# Substitutions at an antibody interface with a LuxR-family regulator

A lone tryptophan, the last residue of the target chain, marks a binding site that combines helical surface with an acidic tail. The target is a LuxR-family bacterial regulatory protein from Nocardiaceae, or possibly one domain of it, and the binder is an antibody Fv. All structures and binding effects described here come from computation, not measurement.

Target sequence: MEFVQSTRMAPTCMAHVRGRRVNSRTPRLSAREIEVLLTWLRADSKQEVALELRVGVGTVNTHISRIRTKYINVGRPAPTKAALFARAIQDGHTTLDEW

Starting design: VH: EVQLQQSGPELVKPGASVKMSCKASGYTSTKYRMHWVKQKPGQGLEWIGYIRLDKDRTKYNEKFKGKATLTSDKSSSTAYMELSSLTSEDSAVYYCARYLPFGYWGQGTLVTVSA VL: DIVMTQSPATLSVTPGDRVSLSCRASQSVNLQLHWYRQKSHESPRLLIKYADSLVSGIPSRFSGSGSGSDFTLSINSVEPEDVGVYYCQNTLSPPITFGSGTKLEIK

The prefixes H: and L: mark the binder's heavy and light chains, and target residues have no prefix. Numbering runs sequentially along each chain and follows no antibody scheme. Each mutant is built on and compared with the current lead, initially the starting design.

## H:Y99→F and L:S53→P

In the prediction, H:Y99→F with L:S53→P appears inconsequential for binding. In CDR-H3, phenylalanine rests against E52 as tyrosine does, suggesting that the hydroxyl is dispensable. In CDR-L2, proline makes fuller contact with A31 than serine does, without evident benefit. Neither substitution is kept.

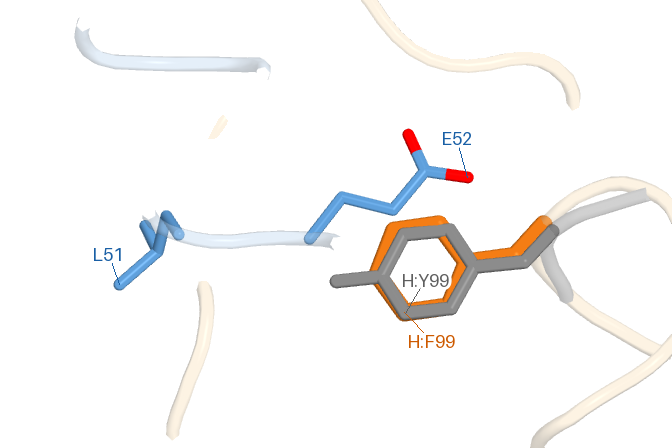
H:Y99→F near L51 and E52, with the old side chain gray, the new one orange and target residues blue. In every panel, a dashed line is a polar contact in that particular model; the text goes by what most predictions agree on, which may be fewer bonds.

## H:Y104→W and L:S53→Q

Once H:Y104→W and L:S53→Q are made, the modelled interaction is preserved at about the level of the current lead. The CDR-H3 tryptophan trades tyrosine's hydrogen bond to R54 for packing against that arginine, while glutamine settles against A31. The starting design remains the current lead.

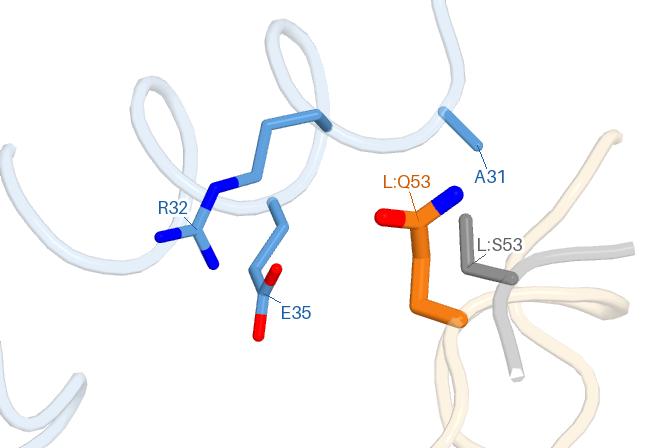
L:S53→Q with A31, R32 and E35.

## H:L100→Y and L:Q32→N

With H:L100→Y and L:Q32→N in place, predicted binding is far stronger than for the current lead. In CDR-H3, leucine packs only against R42, whereas tyrosine also lies against E98 and hydrogen-bonds to it. An aromatic ring suits arginine's flat guanidinium group, and a hydroxyl suits a carboxylate.

In CDR-L1, the shorter asparagine gives up contact with L38 but retains the hydrogen bond to the H93 backbone, and nearby L:N30 gains one to the D91 backbone. Either substitution may contribute, and both are carried forward.

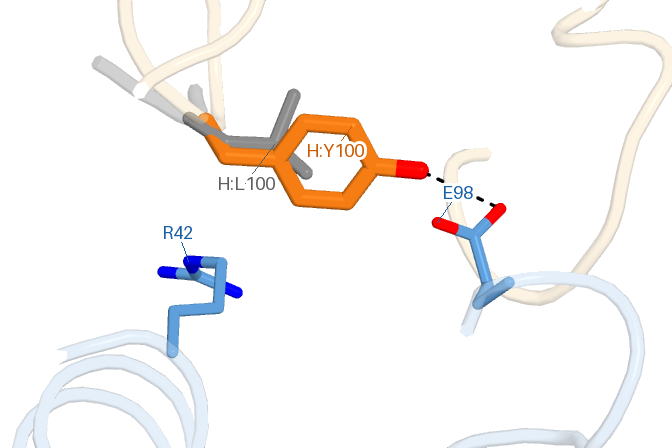
H:L100→Y with R42 and E98.

## H:K31→V and H:Y32→F

The CDR-H1 pair H:K31→V and H:Y32→F appears detrimental to predicted binding. Valine contacts E48 but cannot replace lysine's salt bridge with D44, and phenylalanine only grazes E48 where tyrosine rests on E52. Like charges also approach, H:R33 near R42 and H:D54 near D44. These changes may share the cost, and the mutant is set aside.

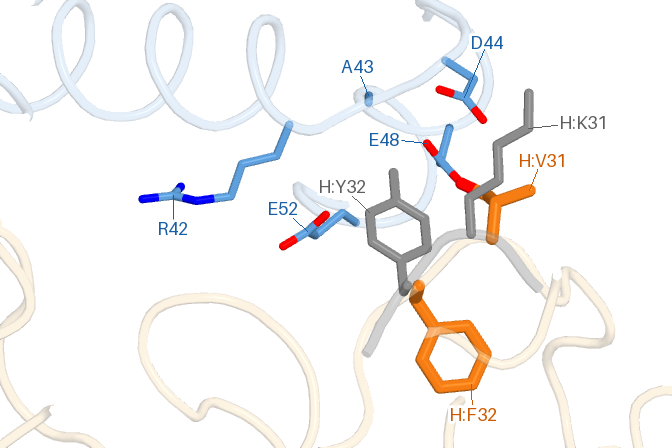
H:K31→V and H:Y32→F with R42, A43, D44, E48 and E52.

## L:L31→F and L:Y50→H

Once L:L31→F and L:Y50→H are made, the computed interaction is severely undermined. In the current lead, the CDR-L1 leucine brushes L29, S30, A31 and I34, while the CDR-L2 tyrosine covers A31, I34 and E35. The mutant cannot be placed reliably on the target, so its contacts offer no explanation. It is discarded.

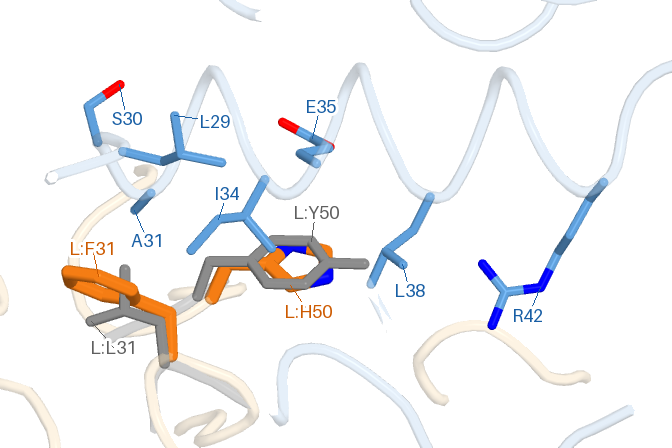
L:L31→F and L:Y50→H with target residues including A31, I34, E35 and L38.

## H:R52→K and L:S53→L

With H:R52→K and L:S53→L in place, binding is predicted to be stronger than for the current lead. Neither arginine nor lysine at this CDR-H2 position contacts the target consistently. Where serine only skims A31, leucine spreads across A31, R32 and E35, plausibly covering the alanine methyl and the aliphatic stems of the charged residues. The contacts point toward leucine, although its effect is not isolated. This mutant becomes the current lead.

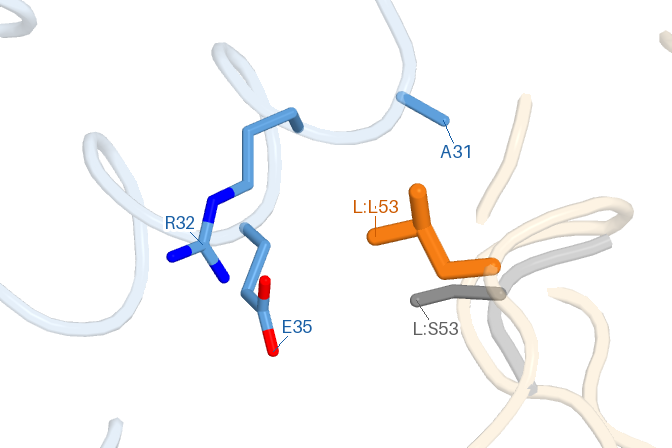
L:S53→L with A31, R32 and E35.

## H:Y100→E and L:L53→Y

H:Y100→E with L:L53→Y appears detrimental to modelled binding. Glutamate keeps the packing and backbone hydrogen bond with R42, but replaces tyrosine's contacts with E98 by a probably repulsive pairing of negative charges. L:Y53 rests on R32 alone, losing A31 and E35. New contacts from H:R57 to the W99 backbone and from L:Y50 to L38 do not compensate, and the current lead stands.

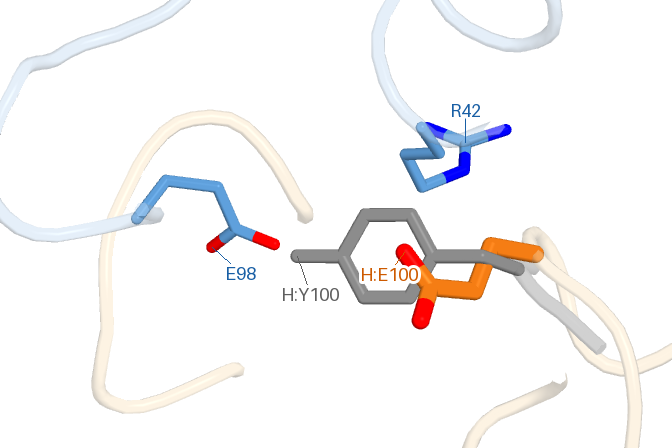
H:Y100→E with R42 and E98.

## L:S28→A and L:L31→W

Once L:S28→A and L:L31→W are made in CDR-L1, the predicted interaction is undermined. Neither L:S28 nor its replacement has a persistent target partner. Tryptophan extends leucine's contact with A31 to I34, and L:Y50 gains a hydrogen bond to R42. These added contacts do not explain the decline, and neither substitution is kept.

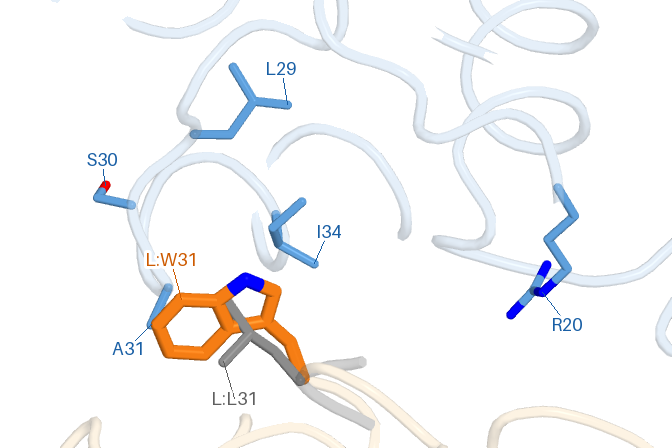
L:L31→W with R20, L29, S30, A31 and I34.

## H:R33→Y and L:P94→L

With H:R33→Y and L:P94→L in place, expected binding is about the same as for the current lead. In CDR-H1, arginine's salt bridge and hydrogen bond with E98 give way to tyrosine packing against R42. Hydrogen bonds from H:Y50 and H:R57 to the backbones of E98 and W99, respectively, may offset the loss. In CDR-L3, leucine meets D97 and E98 as proline does. The pair is not adopted.

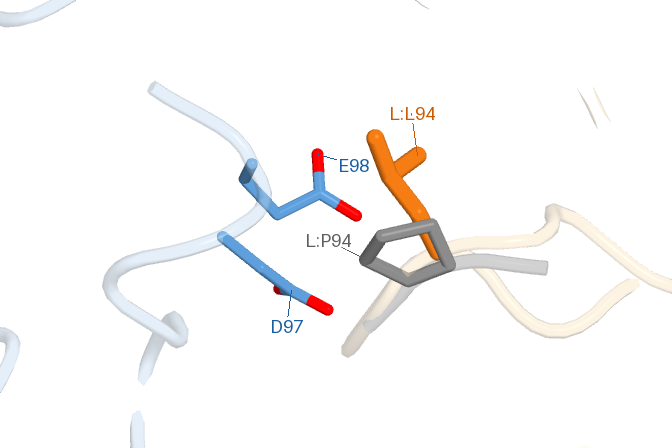
L:P94→L with D97 and E98.

## H:R57→K and L:S93→G

H:R57→K with L:S93→G appears inconsequential for computed binding. The CDR-H2 residue lacks a lasting target contact in either form. In CDR-L3, glycine replaces serine's packing against T95 with a backbone hydrogen bond, while L:L92 loses its own bond to T95 and H:Y100 its packing against E98. The exchange seems roughly even, and the current lead is unchanged.

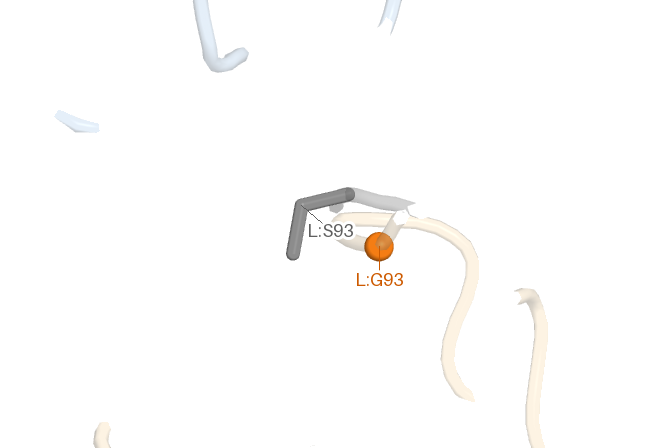
L:S93→G, with the old binder laid onto the new pose and no target residue close enough to draw.

## H:R33→K and H:Y100→D

Once H:R33→K and H:Y100→D are made, the modelled interaction is weakened. Lysine reproduces arginine's bonds with E98. Aspartate forms a salt bridge with R42 but loses tyrosine's packing and hydrogen bonds, and H:Y99 no longer rests on E52. Although H:R98 gains a salt bridge with E52 and L:Y50 reaches L38, the new contacts seem a poor replacement for the old. The mutant is dropped.

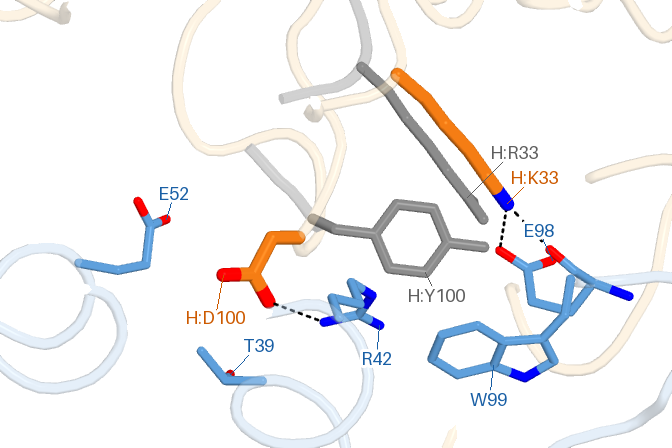
H:R33→K and H:Y100→D with T39, R42, E52, E98 and W99.

## H:R57→Y and L:L92→G

With H:R57→Y and L:L92→G in place, predicted binding is weaker than for the current lead. Tyrosine adds only a glancing contact with W99. The CDR-L3 leucine lies along T94 and T95, with a backbone hydrogen bond to T95, whereas glycine scarcely reaches T95. L:S93 also loses its packing against T95, and H:Y100 against E98. Removing the side chain may loosen the loop's hold on the tail, and the current lead is retained.

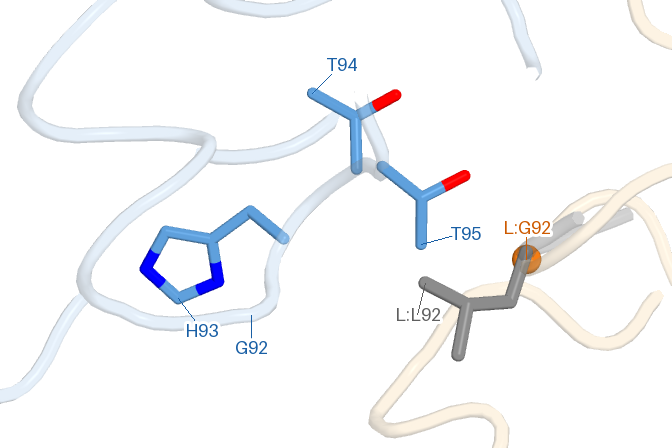
L:L92→G with target residues G92, H93, T94 and T95.

## H:Y32→R and H:Y100→R

H:Y32→R with H:Y100→R appears to make little difference to predicted binding. Unlike the tyrosine it replaces, H:R32 engages the target, forming a salt bridge with E52 and a hydrogen bond to the R42 backbone. H:R100 still packs against R42 and E98 and now pairs with the charge of E98. Repulsion between H:R100 and R42, and between L:K49 and the target's R32, may cancel these gains. Neither substitution is carried forward.

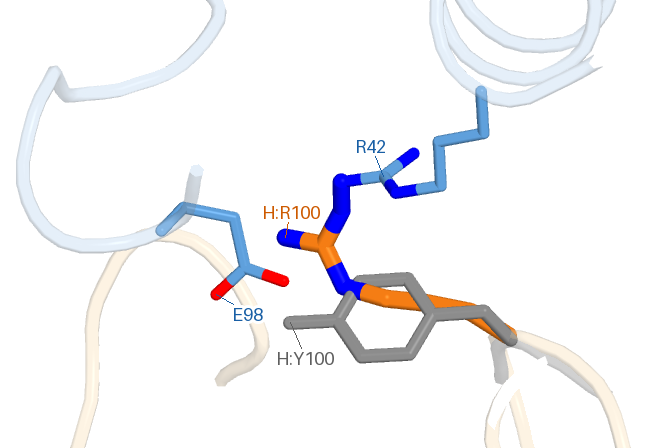
H:Y100→R with R42 and E98.

## H:Y100→L and L:Y50→R

Once H:Y100→L and L:Y50→R are made, the computed interaction is greatly undermined. Leucine keeps the contacts with R42 but loses those with E98. Arginine lies against I34 and E35 as tyrosine does, yet adds positive charge beside L:K49, which now approaches the target's R32. Both changes may be costly, despite a new hydrogen bond from H:R57 to the W99 backbone. The current lead stands.

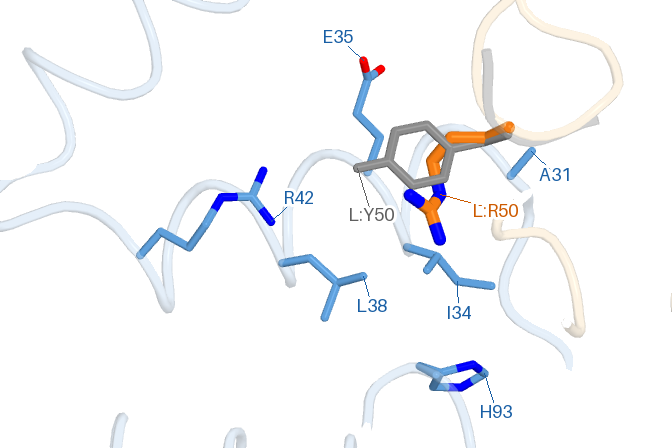
L:Y50→R with A31, I34, E35, L38, R42 and H93.

## H:K31→L and H:Y100→F

With H:K31→L and H:Y100→F in place, modelled binding roughly matches that of the current lead. Leucine loses lysine's salt bridges with D44 and E48 and finds no stable partner, while phenylalanine retains only the packing against R42. Tolerance of these losses suggests that the ring of H:Y100 matters more than its hydroxyl, and that the charge of H:K31 is not essential. The pair is not kept.

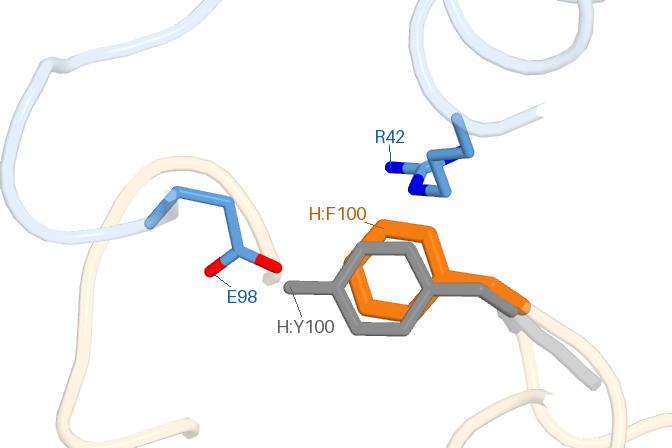
H:Y100→F with R42 and E98.

## L:L92→Y and L:S93→G

L:L92→Y with L:S93→G appears detrimental to predicted binding. Tyrosine still lies along T94 and T95 but lacks the backbone hydrogen bond, and glycine only brushes T95 and E98. H:Y100 exchanges packing against E98 for a backbone hydrogen bond with E52, and H:K31 gains packing against E48. Because L:S93→G is tolerated alongside H:R57→K, the bulky tyrosine, alone or with glycine, is the likelier cause. The mutant is set aside.

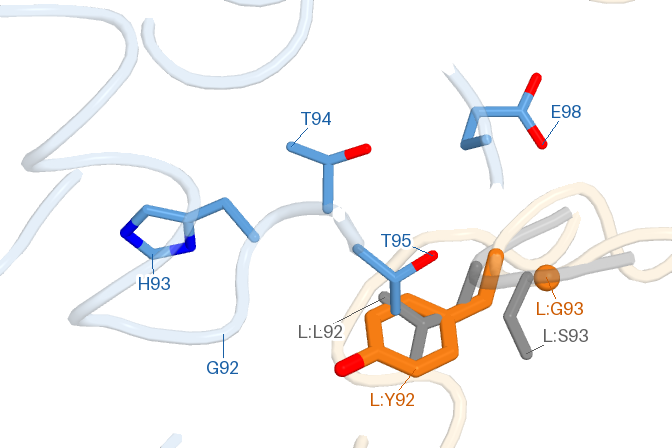
L:L92→Y and L:S93→G with target residues G92, H93, T94, T95 and E98.

## L:K49→R and L:L53→S

Once L:K49→R and L:L53→S are made, the predicted interaction is sharply weakened. At this framework position, arginine preserves lysine's packing and salt bridge with E35 but sits near the like-charged R32. Serine gives up leucine's coverage of the helix and only grazes E35. Repulsion and lost packing probably outweigh the contacts gained by H:Y100 with E52 and by L:Y50 with L38. Neither substitution is kept.

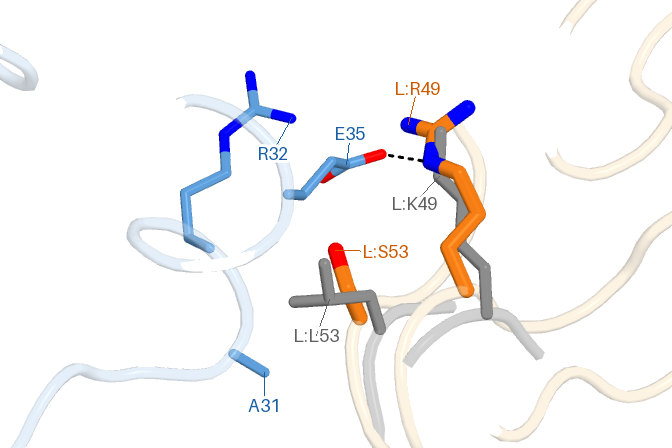
L:K49→R and L:L53→S with A31, R32 and E35.

## The final design and the preferences of the site

The best design carries H:R52→K, H:L100→Y, L:Q32→N and L:S53→L, and is predicted to bind far better than the starting design.

Final design: VH: EVQLQQSGPELVKPGASVKMSCKASGYTSTKYRMHWVKQKPGQGLEWIGYIKLDKDRTKYNEKFKGKATLTSDKSSSTAYMELSSLTSEDSAVYYCARYYPFGYWGQGTLVTVSA VL: DIVMTQSPATLSVTPGDRVSLSCRASQSVNLNLHWYRQKSHESPRLLIKYADLLVSGIPSRFSGSGSGSDFTLSINSVEPEDVGVYYCQNTLSPPITFGSGTKLEIK

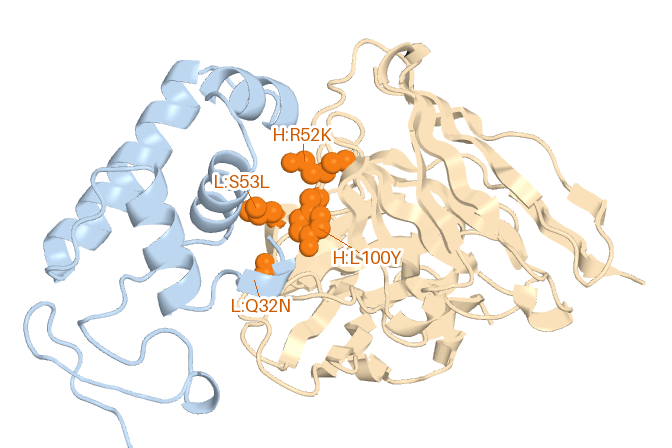
The whole final complex, with the target pale blue, the binder pale orange and the side chains that differ from the start as orange spheres.

The predictions favor contact with three regions, although paired substitutions make each assignment an inference. Near R42 and E98, they favor a large side chain with a flat group at H:100. Tyrosine serves, and phenylalanine and arginine are tolerated in the pairs tested. Along the helix from A31 to E35, they favor leucine at L:53, beside the aromatic L:Y50 and the salt bridge from L:K49 to E35. Along the tail, they favor the amides of L:N30 and L:N32 bonding to the target backbone, leucine at L:92 against T94 and T95, and a CDR-L3 backbone hydrogen bond to T95.

The predictions disfavor mutants with an acidic residue or leucine at H:100, a bulky aromatic at L:31, histidine or arginine at L:50, serine or tyrosine in place of L:L53, or glycine or tyrosine at L:92. Charged as this site is, they favor well-fitted packing and backbone hydrogen bonds over additional salt bridges.